# A helical minibinder against a Ferrimonas DUF3081 protein

The starting design is an 88-residue helical minibinder that lays its third helix across a DUF3081 domain-containing protein from Ferrimonas, with helices 2 and 4 on the flanks. All structures here are predicted, and every binding outcome is computed from them rather than measured.

Target sequence: MSERIDVAPALHAVQLVIENGEVCPQGYKFEGFVADSDNDGYNVSLSHGAVELSIGFHNAYTLKSPNDAATERFLDCINQLLAGKKQGWVSH

Starting design: DKEVKIIMKKLIELKNNVSDKKKIKKIAKKAKKIAKKLLKKGKYDKRKVKVYILYLDYLESNAEELSEEEIKENVERIIEFFIKLISQ

Co-folded model of the target and the binder:
């Protein structure tokens, strides 16, 4: 559990994707991420490439990833999104 | 809106009590309950409200394991999310 994913950065990334992204059939798309929520529950999801993270209550999450290297790149992509290029995404 | 006013009050309480992890846990739990009512009303974007609810749940679940500075950072983000949510 403690060696896995801290869901707070992922929740922040979902918020940024929803705020800055374009709506699409799969939810919101932004910077290679797709974010959505389930229809009848409280779970939210964030995907990038082959990796999908679904987040629920009590730090619960489900990770779909082909391997540990893909997971680490996914987490790095989240950190890059959060690292503050929000203002840079307006290209000025 | 009644739920918005209650949530704003709870967020101020969070900001003022970042050193008291047991209070943070209790306040976040209460704010989460009210935010679930807000979701059922359907006035605001459901995806944004669900992210907000999960952020409060994160704080409730992890308050005792977070440092005071980490709690402060998360509370500030939760406040920012809520202000943006109600400004739509």
């Amino acid at each position: 559990m403690s060696e896995r994913i801290d869901v707070a950065p992922a929740l922040h990334a979902v918020q940024l994707v929803i705020e800055n992204g374009e709506v699409c059939p799969q939810g919101y798309k932004f910077e290679g991420f797709v974010a959505d929520s389930d229809n009848d529950g409280y779970n939210v999801s964030l995907s990038h490439g082959a990796v999908e993270l679904s987040i629920g209550f009590h730090n619960a999450y489900t990770l779909k990833s082909p391997n540990d290297a893909a997971t680490e790149r996914f987490l790095d992509c989240i950190n890059q999104l959060l690292a503050g290029k929000k203002q840079g995404w307006v290209s000025h | 809106d009644k739920e918005v006013k209650i949530i704003m009050k709870k967020l101020i309480e969070l900001k003022n009590n970042v050193s008291d992890k047991k209070k943070i846990k209790k306040i976040a739990k209460k704010a989460k309950k009210i935010a679930k009512k807000l979701l059922k009303k359907g006035k605001y974007d459901k995806r944004k409200v669900k992210v907000y609810i999960l952020y409060l749940d994160y704080l409730e679940s992890n308050a005792e394991e977070l440092s005071e500075e980490e709690i402060k950072e998360n509370v500030e983000r939760i406040i920012e999310f809520f202000i943006k949510l109600i400004s739509q």

On binder helix 3, V51, I53 and L54 meet a largely hydrophobic surface that includes target L11, V14, Y42, V44 and F57, while binder K50 and D57 hydrogen-bond to the target backbone. Helix 2 rests against target Y42 and F57, and helix 4 against target H12, Q15 and E19. Each step makes one or more replacements in the template, the best binder so far.

## The middle of helix 3

Step 1, D to K at position 57, is predicted to impair binding severely. Both side chains lie against target F57, but lysine loses the hydrogen bond to the backbone of target H58. Aspartate can accept a bond from a backbone amide and lysine cannot, which probably explains the cost.

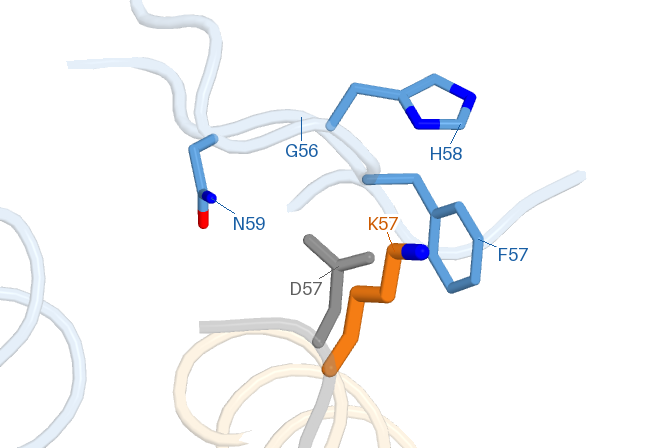
D to K at position 57 beside target F57 and H58, with the old side chain gray, the new one orange and target residues blue. Each close-up shows one of several predicted models, with close polar atoms joined by dashes; a bond that most other predictions lack is treated as absent in the text.

Step 2 changes Y to S at position 55, and predicted binding is improved. Tyrosine presses against target L11, which serine only grazes, while binder K50 gains a hydrogen bond to target S37. Removing the bulky ring may let the helix settle more favorably. S55 enters the template.

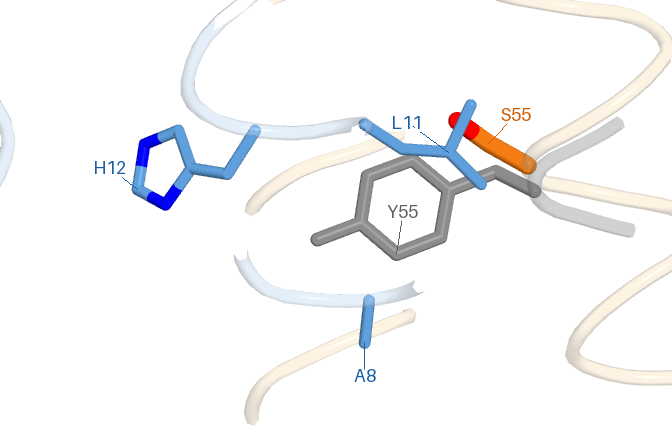
Y to S at position 55, near target A8, L11 and H12.

## The hydrophobic center and its flanks

With K to M at position 36, step 3 leaves predicted binding about the same. Either residue reaches from helix 2 to target Y42 and F57, suggesting that the long side chain matters more than its charge. The template keeps lysine.

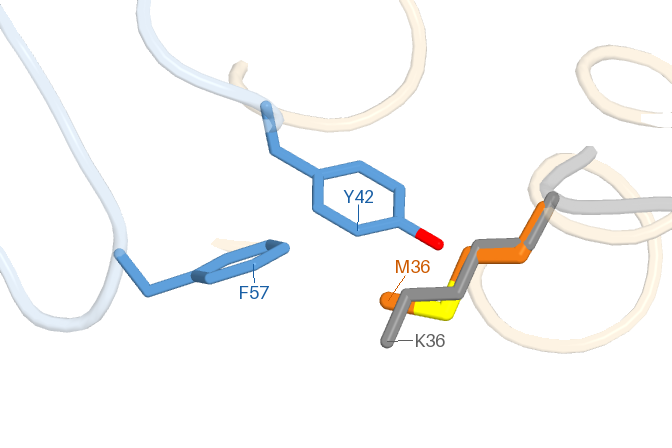
K to M at position 36, beside target Y42 and F57.

Step 4 combines L to I at position 54, N to Q at 74, R to H at 77 and E to D at 80. Predicted binding is essentially unchanged, and none is retained. Isoleucine preserves most of leucine's hydrophobic contacts. On helix 4, a hydrogen bond to target Q15 and a salt bridge to target K85 disappear, though a new bond from binder S55 to target Q15 may compensate.

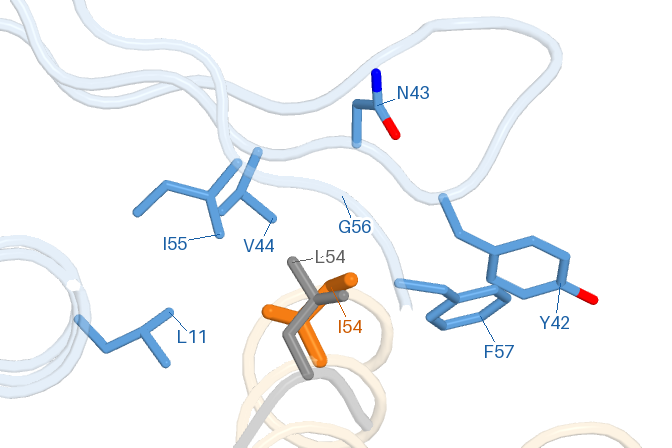
L to I at position 54, among target L11, Y42, V44 and F57.

After step 5, F to L at position 81, the design is about as likely to bind, by the model. The smaller helix 4 residue keeps contact with target Q15 but gives up target E19, so the ring seems dispensable. With no gain, the template stands.

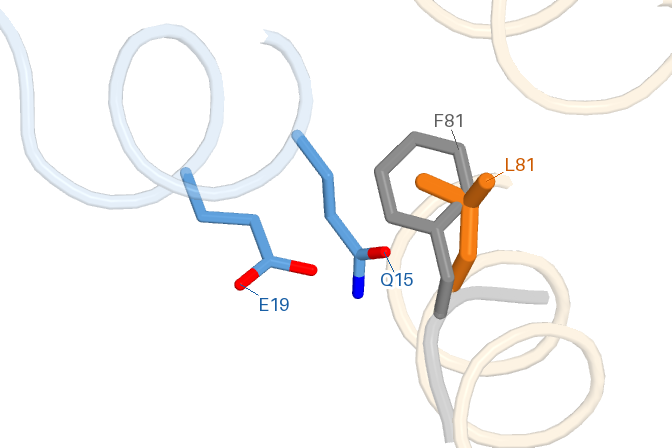
F to L at position 81, with target Q15 and E19.

## The target loop around D38 and other polar contacts

Step 6 introduces K to I at position 32, K to H at 50, D to W at 57 and F to S at 81, and predicted binding is greatly reduced. The binder shifts on the target. Positions 50 and 57 lose their hydrogen bonds, the tryptophan lies against target L11 and V44, and neither binder I32 nor S81 holds a lasting contact. Losing both backbone attachments is a plausible cause, although the four effects cannot be separated.

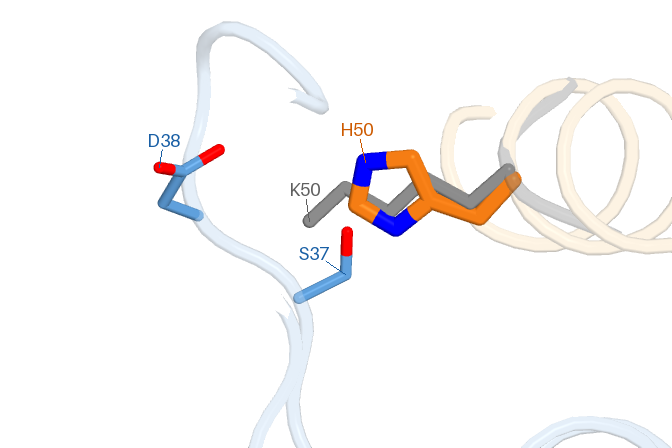
K to H at position 50 near target S37 and D38, with the old binder overlaid on the new pose.

In step 7, K to R at position 50, S to H at 61, N to M at 74 and R to H at 77 are together predicted to impair binding. Arginine still bonds to the loop backbone but loses the salt bridge to target D38 and the contact with target Y42. Binder H77 lacks the bond to target Q15. New hydrogen bonds, including one from binder H61 to target H58, apparently fail to make up the difference.

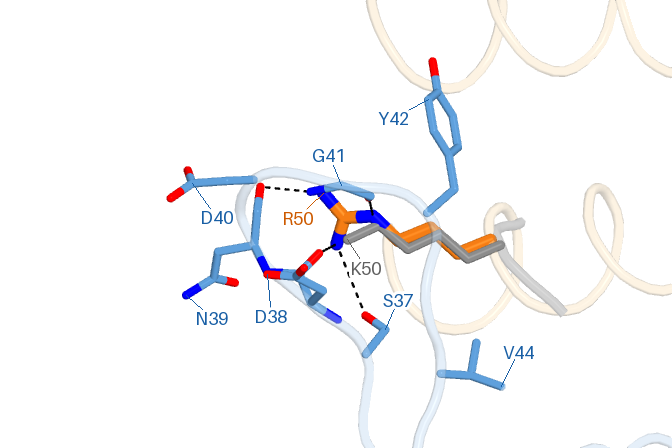
K to R at position 50, beside the target stretch from S37 to Y42.

Step 8 makes a single replacement, K to L at position 50, and the design is less likely to bind, by the model. Leucine touches target N39, Y42 and V44, but cannot reproduce lysine's salt bridge or its hydrogen bonds to target S37 and the backbone of D38 and G41. This acidic loop appears to favor an ammonium group that can engage several oxygens. Lysine stays.

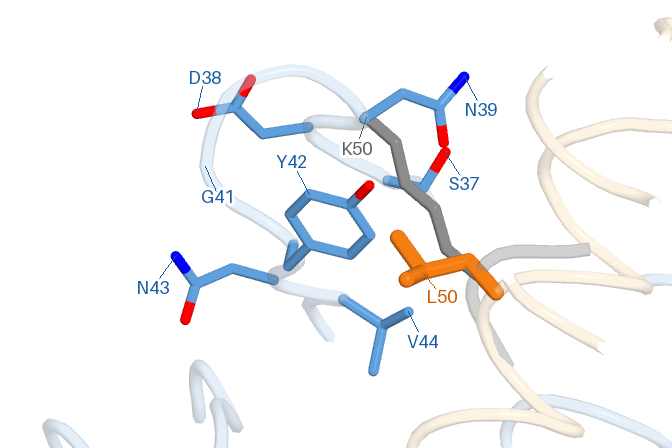
K to L at position 50, with target S37, D38, N39 and Y42.

Predicted binding hardly moves in step 9, E to R at position 80. The salt bridge from helix 4 to target K85 is lost, and arginine merely brushes target W89. That charge pair seems to contribute little, and the template is unaltered.

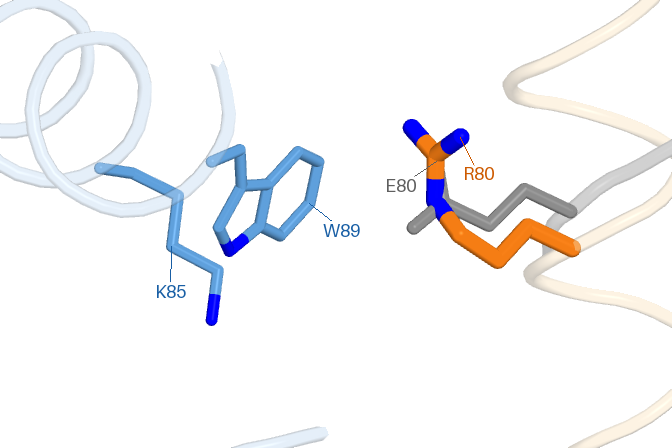
E to R at position 80, near target K85 and W89.

## Helix 3 along the target's strands

Step 10 brings R to D at position 47, K to I at 50, L to F at 54 and R to N at 77, a set predicted to impair binding. Aspartate puts a negative charge beside target D36, where arginine makes a salt bridge. Isoleucine drops lysine's polar bonds, and phenylalanine loses leucine's contact with target L11. The lysine loss echoes step 8, but any of these replacements may contribute.

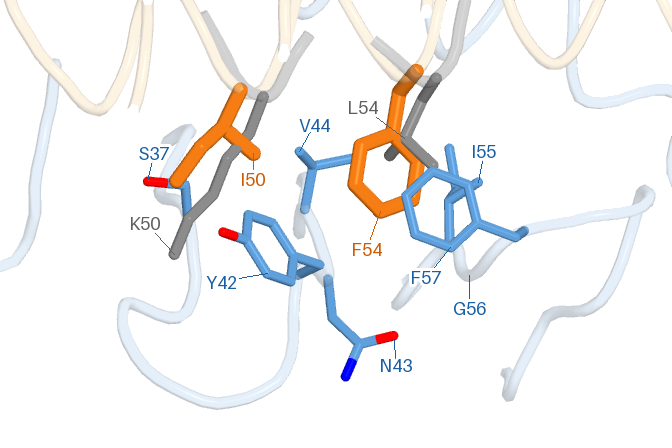
L to F at position 54 and K to I at position 50, with target S37, Y42, V44 and F57.

Step 11 joins R to Y at position 47, L to M at 54, D to N at 57 and S to T at 61, and predicted binding is reduced. Methionine covers much the same surface as leucine, and threonine remains at the margin. The salt bridge to target D36 goes, however, and even the similarly shaped asparagine misses aspartate's bond to the target H58 backbone. Step 1 makes that bond a reasonable suspect.

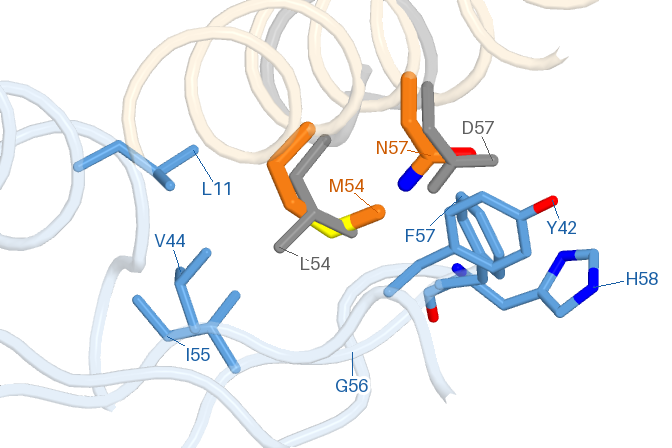
L to M at position 54 and D to N at position 57, with target L11, V44, F57 and H58.

Step 12, I to V at position 53, has no clear effect on predicted binding. Valine still reaches target Y42 and F57, so a shorter branched side chain appears sufficient against these rings. Isoleucine remains in the template.

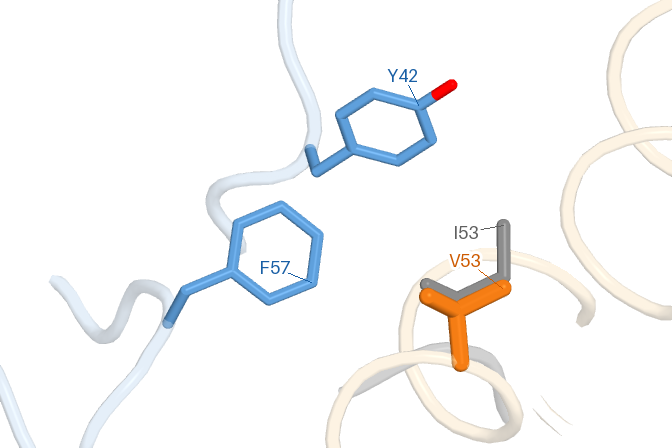
I to V at position 53, beside target Y42 and F57.

For V to T at position 51, step 13, predicted binding is also about level. Threonine keeps contact with target V14 but not Q15, and binder K50 loses its bond to target S37. The similar shapes of valine and threonine may explain the tolerance. The replacement is not adopted.

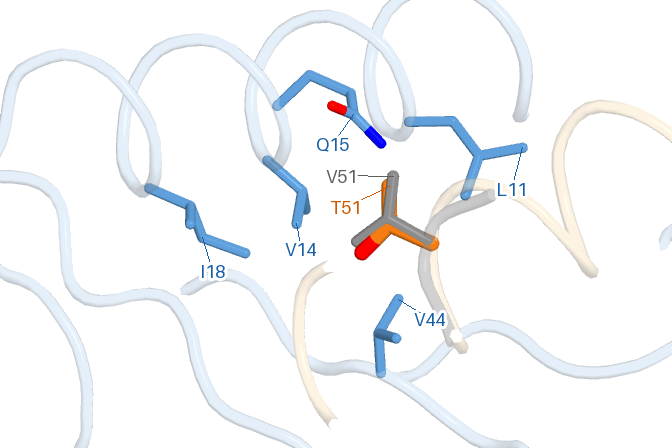
V to T at position 51, among target V14, Q15 and I18.

## The ends of helix 3 and the edge of helix 4

Step 14 changes S to V at position 61 and is predicted to improve binding. Serine, late in helix 3, scarcely reaches target H58 and N59, whereas valine sits against that histidine. Its methyl groups probably offer the ring a better surface. V61 joins the template.

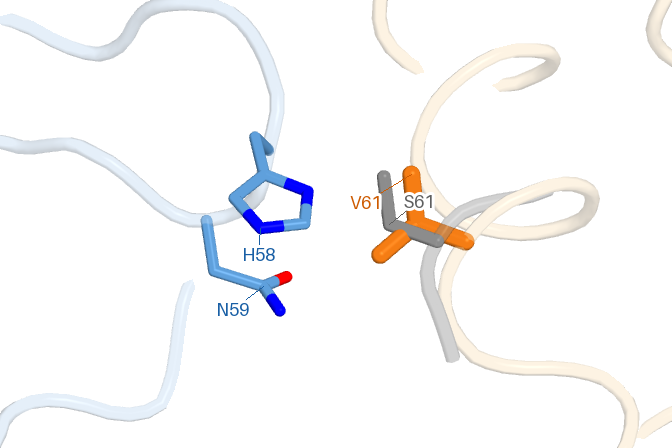
S to V at position 61, next to target H58 and N59.

Step 15, V to E at position 61, makes the design less likely to bind, by the model. Glutamate keeps the contact with target H58 and adds a hydrogen bond, so the contacts alone do not explain the decline. Partly stripping water from a carboxylate may cost more than the bond returns. Valine is kept.

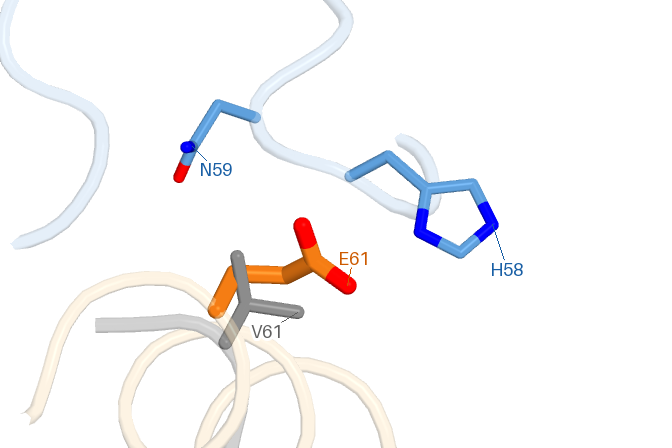
V to E at position 61, next to target H58 and N59.

In step 16, R to L at position 47 leaves predicted binding much as it is. At the start of helix 3, leucine gives up the salt bridge to target D36 but gains contacts that include target I18, A35 and V44. Hydrophobic burial seems to balance the lost charge pair, and the template retains arginine.

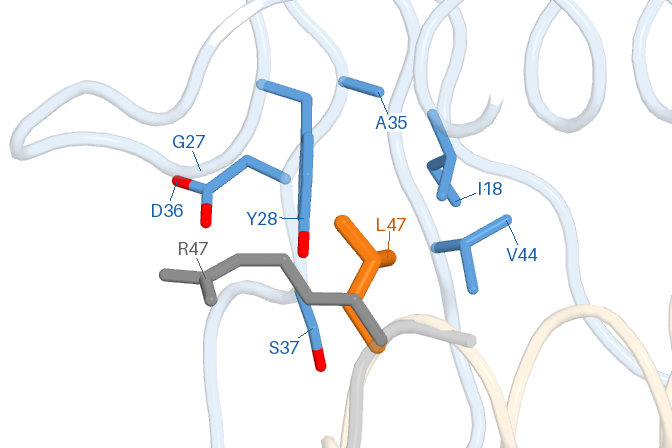
R to L at position 47, among target I18, Y28, D36 and V44.

With E to Y at position 80, step 17, predicted binding is reduced. Tyrosine trades the salt bridge to target K85 for contact with target W89, and binder K84 loses its salt bridge to target E19. Since step 9 tolerates the first loss, the second, or the ring itself, is the likelier cause.

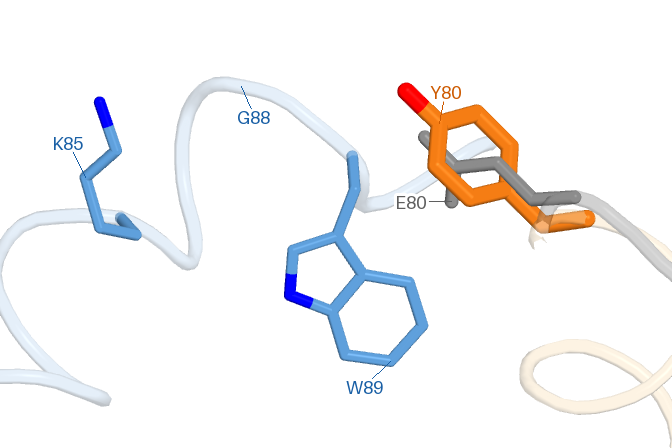
E to Y at position 80, near target K85, G88 and W89.

Step 18 combines V to T at position 18, R to L at 47, E to L at 64 and E to S at 80, and is predicted to improve binding. Binder L47 makes the same contacts as in step 16, while binder T18 in a loop, L64 on helix 3 and S80 on helix 4 have no persistent target partner. Because L47 alone is neutral, the contacts leave the gain unexplained. All four replacements are carried forward.

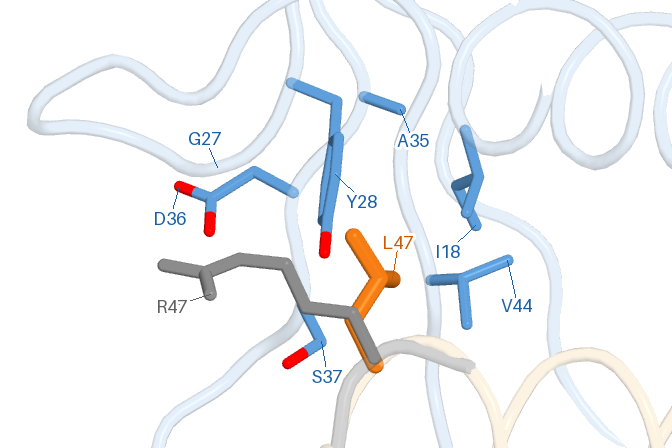
R to L at position 47, with target I18, Y28, A35 and V44.

## The interface as a whole

The design from step 18 is the best overall and is far more likely to bind than the starting design, by the model. It carries T18, L47, S55, V61, L64 and S80.

Final design: DKEVKIIMKKLIELKNNTSDKKKIKKIAKKAKKIAKKLLKKGKYDKLKVKVYILSLDYLEVNALELSEEEIKENVERIISFFIKLISQ

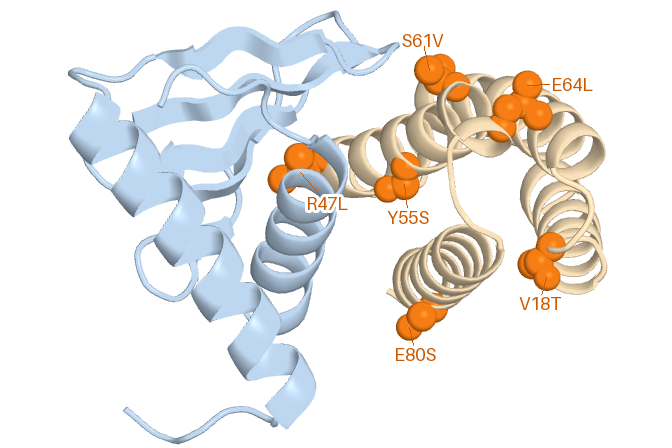
The final complex, with the target pale blue, the binder pale orange and side chains that differ from the start as orange spheres.

The predictions favor a helix with a hydrophobic center between two polar attachments. One is lysine at position 50, bonded into the target loop around D38, and the other is aspartate at 57, bonded to the backbone of target H58. Between them, aliphatic residues at 53 and 54 cover target L11, Y42, V44 and F57, and valine or threonine at 51 meets target V14. Small serine is preferred to tyrosine at 55, and compact, nonpolar valine suits 61. Position 47 accepts either arginine's salt bridge or leucine's broader packing.

The flanks are more permissive, tolerating methionine at 36, leucine at 81 and loss of the salt bridge at 80. The predictions argue against glutamate at 61, tyrosine at 80 and, above all, replacements that break the bonds from positions 50 and 57 to the target backbone.